Binder substitutions against a MaoC-like domain-containing protein

The target was a MaoC-like domain-containing protein from Gammaproteobacteria: MKIKKMSDIKFGMELPLFIPDTSLSAAKEFAKIVGYSGGGRFENHSQARAQGLPGALLPGIMSMGYLTRVIHEWAPSGTIQHIDTIFRAPILADHKHIISAVVTDIDEENSVIVLDLSIKNLKAETRVFGTATISIPKF

The starting design was a minibinder of 66 residues: SVSEKEKKILKKIVKFLKKKLGLKRKEDIFKNAVQIFGIVLSGIDPKKFKKAYKEAEKKVKIFLNN

Modelled complex:
Amino acid sequence: MKIKKMSDIKFGMELPLFIPDTSLSAAKEFAKIVGYSGGGRFENHSQARAQGLPGALLPGIMSMGYLTRVIHEWAPSGTIQHIDTIFRAPILADHKHIISAVVTDIDEENSVIVLDLSIKNLKAETRVFGTATISIPKF
Amino acid sequence: SVSEKEKKILKKIVKFLKKKLGLKRKEDIFKNAVQIFGIVLSGIDPKKFKKAYKEAEKKVKIFLNN
């Protein structure tokens, strides 16, 4: 359900679950654009493992992009005032992940809400935990 | 101003944000493009990122308004 105004929102409301593109192909394209030449960290699973990683990784900045997408697809008229994240563990490329979010605070007077955000793998292990403060139209 | 080399990189960044990340909101594209282009301008050097970010913000704004 898309949110248009503050009265659409209830405490504990859950956003639709989202499965971002965490493919190696996506990570590799990012690395190419920025000119990253880090020996397979975003490009090759075997080379990443040779460096002591569990495989190739998704760049953290792509996670931020996906989080903003989830919020604005849910609340097209909303504005993100800020978003804070903790990267507890890396996101592995070519592994499916689920982004979830829940409304944990509603400030009716200032027309602002807070979301708790998470990115988890299929084993329900948290990779990214965050909060976002969103202004929503009153009417 | 934005050089031709920089315009080419910015086109790739915006295309990536729209096609791969699926961003549709103009302000999301702007904010994320500034972050990514800031990384490019910094030479992927954290010590240079703060200055590179300010430069990226100016150049992305010019690029998206053309």

The site was mostly helical. The binder's first two helices covered a hydrophobic surface formed by target Phe30, Ile33, Val34, Ile61, Met62 and Tyr66, with target Glu29 alongside. The loop between those helices met target Arg69, His72 and the backbone around Pro76, while binder Ile44, just past the second helix, rested on target Tyr36. All structures and effects on binding described here were predicted by computation, and none was measured. Each design was made from, and compared with, the best one so far, called the baseline.

The first design carried K12F in the binder's first helix, where Lys12 only grazed target Ile33. The substitution was predicted to weaken binding greatly. The variant could not be placed on the target with confidence, so no contacts were available to explain the loss.

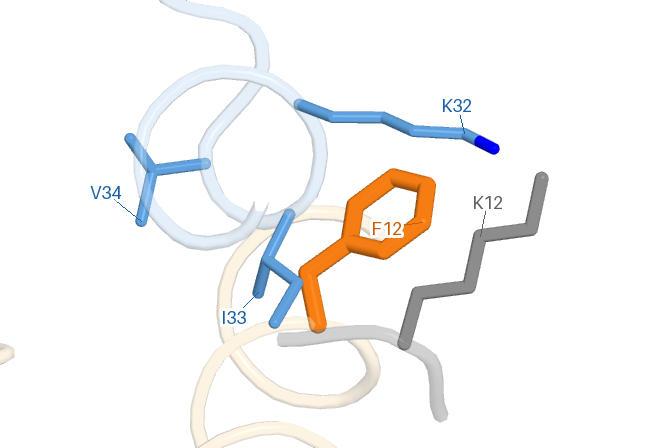
K12F beside target Lys32, Ile33 and Val34, with the old side chain in gray, the new one in orange and target residues in blue. Throughout, dashed lines are the polar contacts of just the one model drawn; a bond that most other predictions lack is treated as absent in the text.

F16H changed a residue one turn along the same helix, where binder Phe16 lay against target Glu29, Phe30, Ile33 and Met62. Binding was predicted to be severely impaired, and no reliable pose emerged. Histidine keeps a flat ring but is smaller and more polar, which probably suited this largely hydrophobic patch poorly.

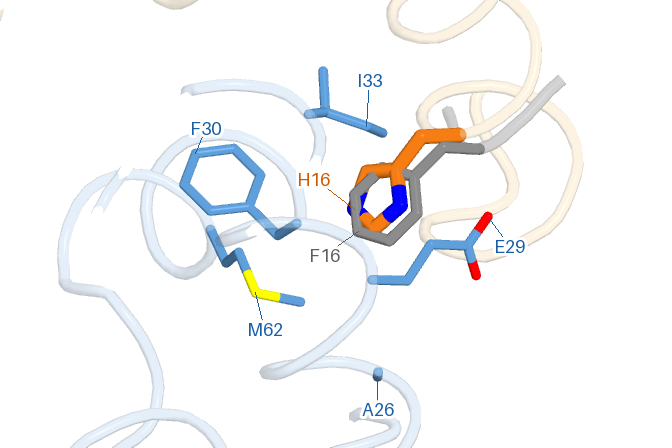
F16H among target Ala26, Glu29, Phe30, Ile33 and Met62.

F16I put a branched aliphatic side chain in place of the same ring, amid the same target residues. This too was predicted to weaken binding greatly. Binder Ile16 still touched target Glu29, Phe30 and Ile33 but missed Met62, while binder Lys12 settled against target Ile33. Hydrophobicity alone was apparently insufficient without the reach and breadth of the phenyl ring.

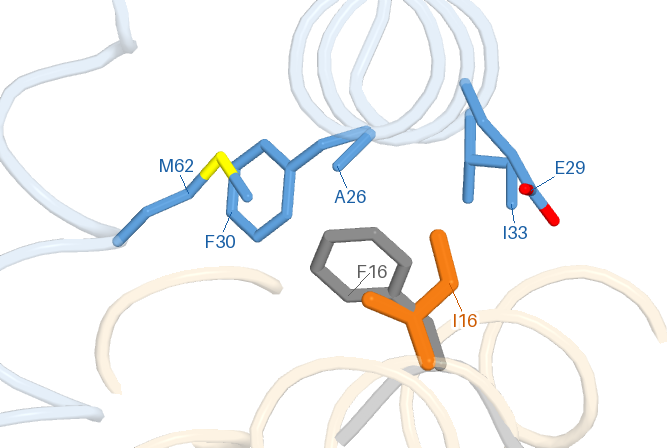
F16I with target Glu29, Phe30, Ile33 and Met62 around it.

In the second helix, K31W replaced binder Lys31, which had only a glancing contact with target Ile80. Predicted binding was essentially unchanged, and the substitution was not kept. The tryptophan found no consistent partner on the target, suggesting that the position lay too far outside the interface for added bulk to matter.

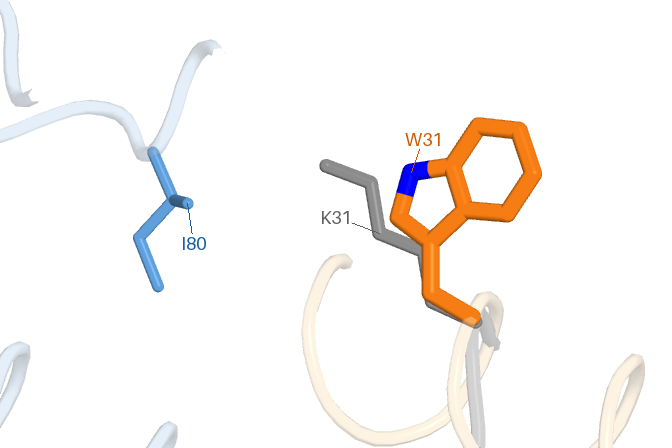
K31W near target Ile80.

F16N exchanged the binder ring that met target Glu29, Phe30, Ile33 and Met62 for a short amide. It was predicted to impair binding sharply, and the binder's placement became uncertain. Asparagine presumably offered too little nonpolar surface to cover these side chains.

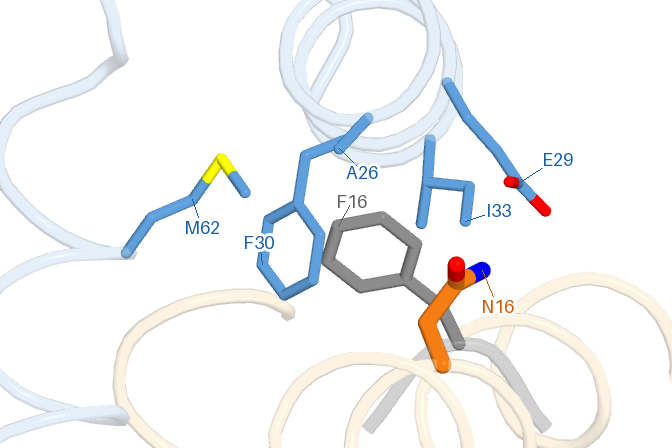
F16N shown with target Ala26, Glu29, Phe30, Ile33 and Met62.

G22S added a side chain in the loop between the first two helices, where binder Gly22 brushed target Arg69 and Glu73. The change was predicted to weaken binding. Ser22 kept only a faint contact with target Arg69. Binder Lys12 and Ile39 gained contacts with target Ile33 and Ile61, respectively, but binder Leu21 lost its packing against target Met62. Glycine may have allowed a turn that seated the neighboring leucine.

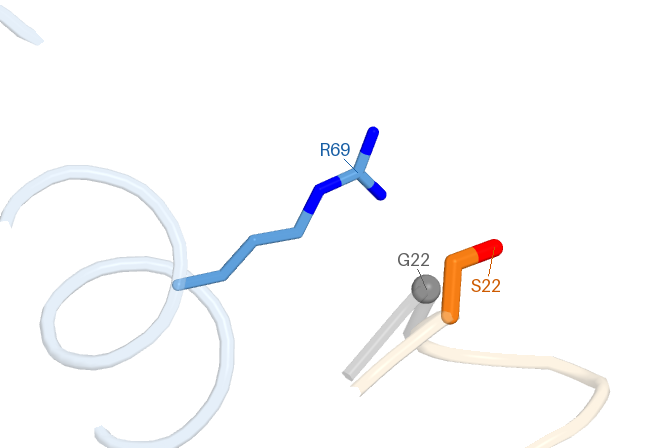
G22S next to target Arg69.

K20I removed a charge near the end of the first helix, where binder Lys20 formed a salt bridge with target Glu29. The substitution was predicted to strengthen binding, and this design became the baseline. Ile20 packed against target Ala26, and binder Arg25 gained a hydrogen bond to target His72. Covering a small nonpolar surface was probably worth more than the salt bridge, since charge pairs near solvent often contribute little.

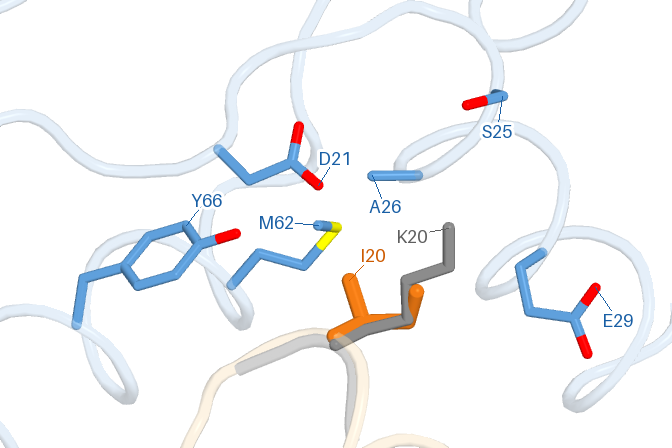
K20I with target Ala26 and Glu29 and nearby Asp21, Ser25, Met62 and Tyr66.

With Ile20 in place, I13F enlarged binder Ile13, a first-helix residue that rested on target Ile33. Binding was predicted to be much weaker. Phe13 reached both Ile33 and Val34 of the target, but binder Ile39 lost its own contact with Val34. The larger ring may have crowded the second helix away from a surface it already covered.

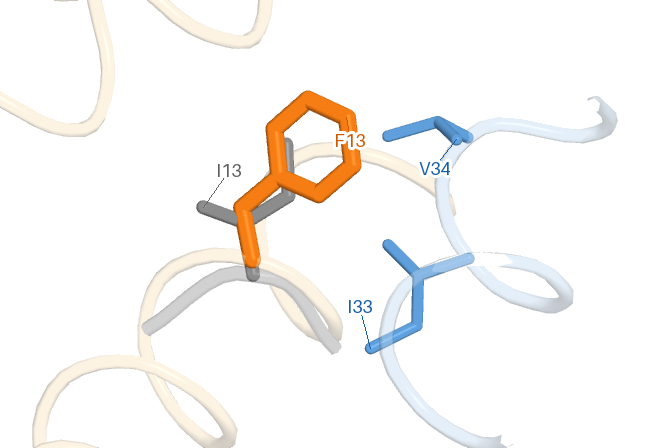
I13F against target Ile33 and Val34.

F16M offered a flexible, nonpolar chain where binder Phe16 spanned target Glu29, Phe30, Ile33 and Met62. It was predicted to impair binding heavily. Met16 retained only target Phe30 and Ile33. Elsewhere, binder Asn32 gained a hydrogen bond to target Thr68, and binder Ile39 and Ile44 met target Tyr36 and Gly35, respectively. These additions seemingly could not make up for a rigid ring that reached across to Met62.

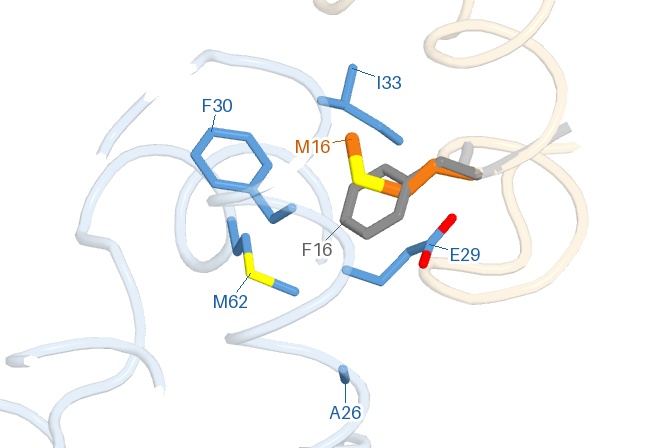
F16M amid target Glu29, Phe30, Ile33 and Met62.

D28P altered the early part of the second helix, where binder Asp28 touched target Thr68 and His72 and made a hydrogen bond to the latter. The proline was predicted to weaken binding greatly, and the complex had no dependable arrangement. Proline cannot supply that side-chain hydrogen bond and also restricts the backbone, and either effect could have been responsible.

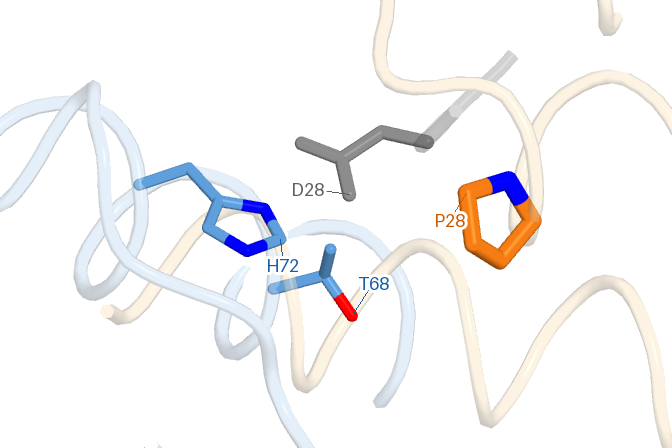
D28P near target Thr68 and His72, with the variant overlaid on the earlier design's pose.

F16K placed a positive charge where the binder's phenyl ring contacted target Glu29, Phe30, Ile33 and Met62. A large loss of binding was predicted. Lys16 formed a salt bridge with target Glu29 and still lay along Phe30 and Ile33, while binder Leu17, Ile20 and Leu21 gained contacts with target Phe30. Position 16 again lost target Met62, however, and a charge pair appeared to be a poor exchange for aromatic packing.

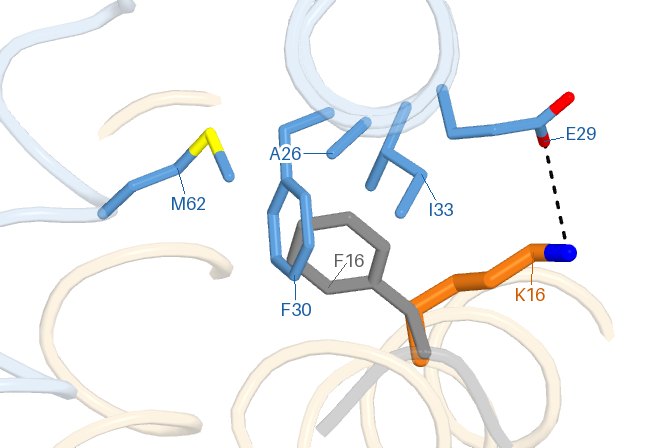
F16K alongside target Glu29, Phe30, Ile33 and Met62.

In the connecting loop, L23W put a much larger side chain in place of binder Leu23, which leaned on target Arg69. This was predicted to impair binding severely. Trp23 touched target Arg69 and Glu73, but the binder shifted on the target. Although binder Lys19 gained a salt bridge with target Glu29, binder Leu21 left target Met62, and binder Arg25 lost both its packing and its hydrogen bond with target His72. Making room for the indole probably pulled these neighbors out of position.

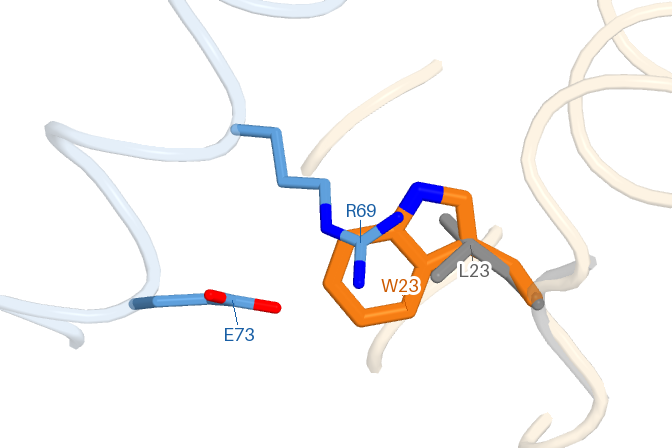
L23W with target Arg69 and Glu73, with the old binder overlaid on the new pose.

N32F introduced an aromatic ring in the second helix, where binder Asn32 made only marginal contact with target Gly65 and Thr68. The substitution was predicted to improve binding greatly, and it joined K20I in the baseline. Phe32 packed against target Ile61, Met64, Gly65 and Thr68. Binder Ile44 also gained target Val34, while binder Asp28 lost its packing against target His72. Lacking a side chain, Gly65 likely left a hollow in the target helix that the ring could fill.

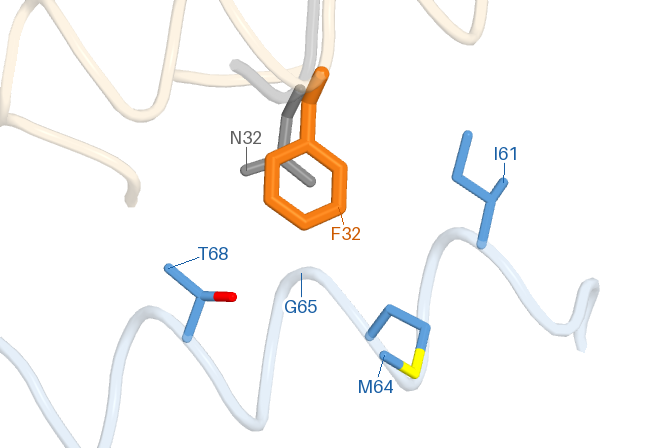
N32F among target Ile61, Met64, Gly65 and Thr68.

L21E put an acid at the end of the first helix. There, binder Leu21 nestled against target Met62 and Tyr66, and its backbone made a hydrogen bond to target Arg69. The change was predicted to weaken binding sharply, and the binder could no longer be positioned reliably. The cost of burying a carboxylate against methionine and tyrosine was a plausible cause.

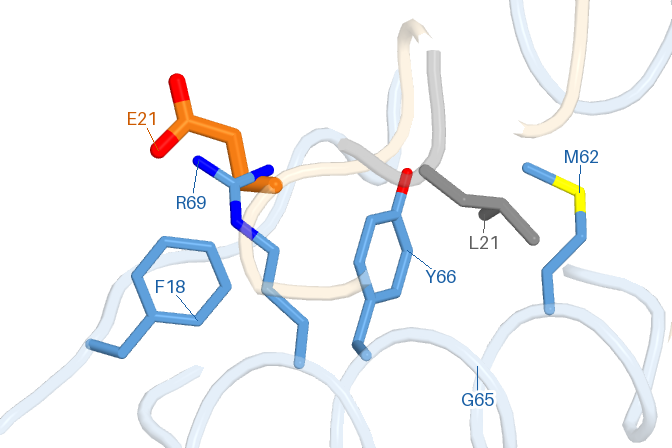
L21E near target Phe18, Met62, Gly65, Tyr66 and Arg69, with the variant overlaid on the earlier design's pose.

R25K kept the positive charge of binder Arg25, a loop residue that lay against target His72 and made hydrogen bonds to the backbone of target Ala75, Pro76 and Gly78. It was predicted to leave binding about the same, so arginine stayed. Lys25 preserved those contacts except the bond to Ala75, which suggested that either long basic side chain could serve this stretch of backbone.

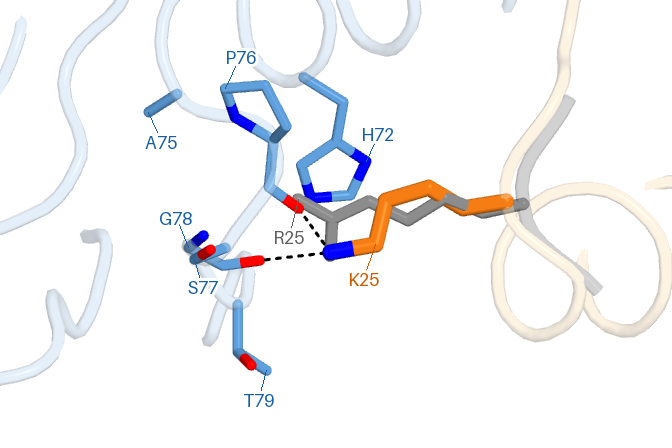
R25K beside target His72 and the segment from Ala75 to Thr79.

Q35M replaced binder Gln35, which touched target Ile61 from the second helix, with a nonpolar residue of similar length. Little change in binding was predicted, and the baseline kept glutamine. Met35 met the same isoleucine and added no new partner, so the contact probably depended more on side-chain length than on the amide.

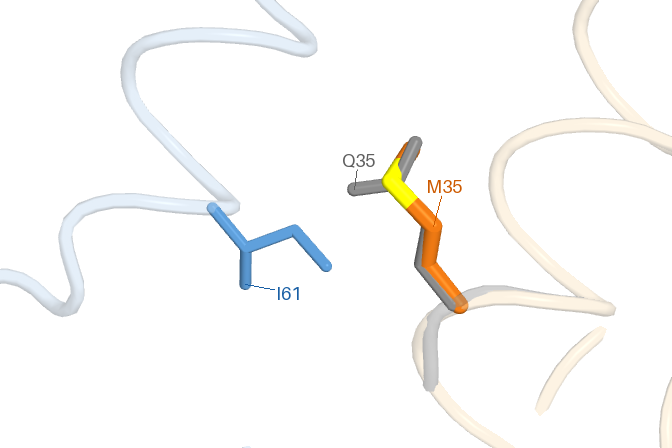
Q35M next to target Ile61.

F16N was tried again, now on the baseline containing Ile20 and Phe32, in which binder Phe16 still contacted target Glu29, Phe30, Ile33 and Met62. Once more it was predicted to impair binding greatly. This time a pose was obtained, in which Asn16 touched only target Ile33. Binder Leu17 and Leu21 picked up target Phe30, and binder Ile44 lost target Val34. The packing gained at positions 20 and 32 apparently had not made the ring at 16 dispensable.

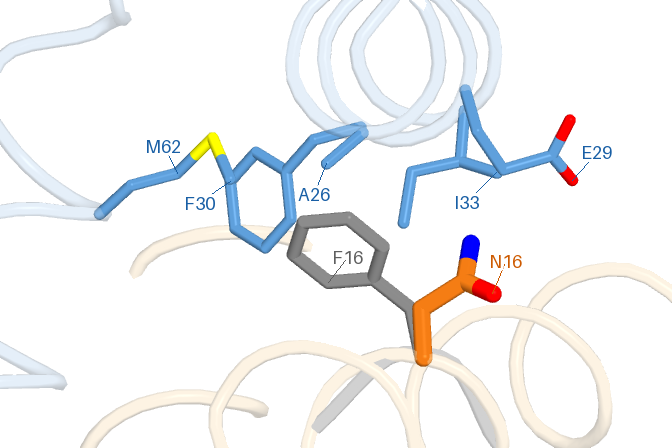
F16N in the binder carrying Ile20 and Phe32, with target Glu29, Phe30, Ile33 and Met62.

The best design overall carried K20I and N32F. It was predicted to bind far more strongly than the starting design, and its interface was modelled with confidence. Its sequence was: SVSEKEKKILKKIVKFLKKILGLKRKEDIFKFAVQIFGIVLSGIDPKKFKKAYKEAEKKVKIFLNN

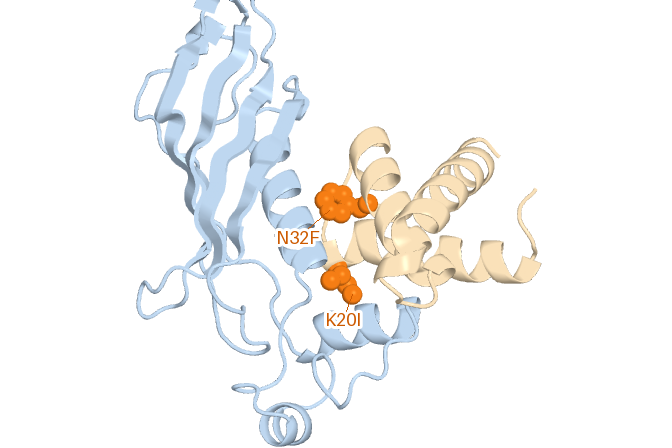
The whole final complex, with the target in pale blue, the binder in pale orange and the side chains introduced by K20I and N32F as orange spheres.

The predictions favored a binder with phenylalanine at both 16 and 32, the first spanning target Glu29, Phe30, Ile33 and Met62, and the second lying over target Gly65 between Ile61, Met64 and Thr68. At binder position 20, isoleucine against target Ala26 was preferred to a lysine salt bridge. Around these, they favored keeping binder Ile13 on target Ile33, binder Leu21 on target Met62 and Tyr66, and binder Leu23 on target Arg69. At the polar end of the site, they supported keeping binder Asp28 for target His72, and accepted arginine or lysine at 25 for the target backbone near Pro76. Tryptophan at binder position 31 and methionine at 35 were tolerated without a predicted gain.

The predictions argued against every replacement tried for binder Phe16, whether polar, charged or aliphatic. They also disfavored an acid at binder position 21, serine for the loop glycine at 22, proline at 28, and aromatic residues at 12, 13 and 23. Added aromatic bulk was favored only at 32, where the target appeared to have an unfilled hollow, whereas at 13 and 23 it came at the expense of contacts the binder already made.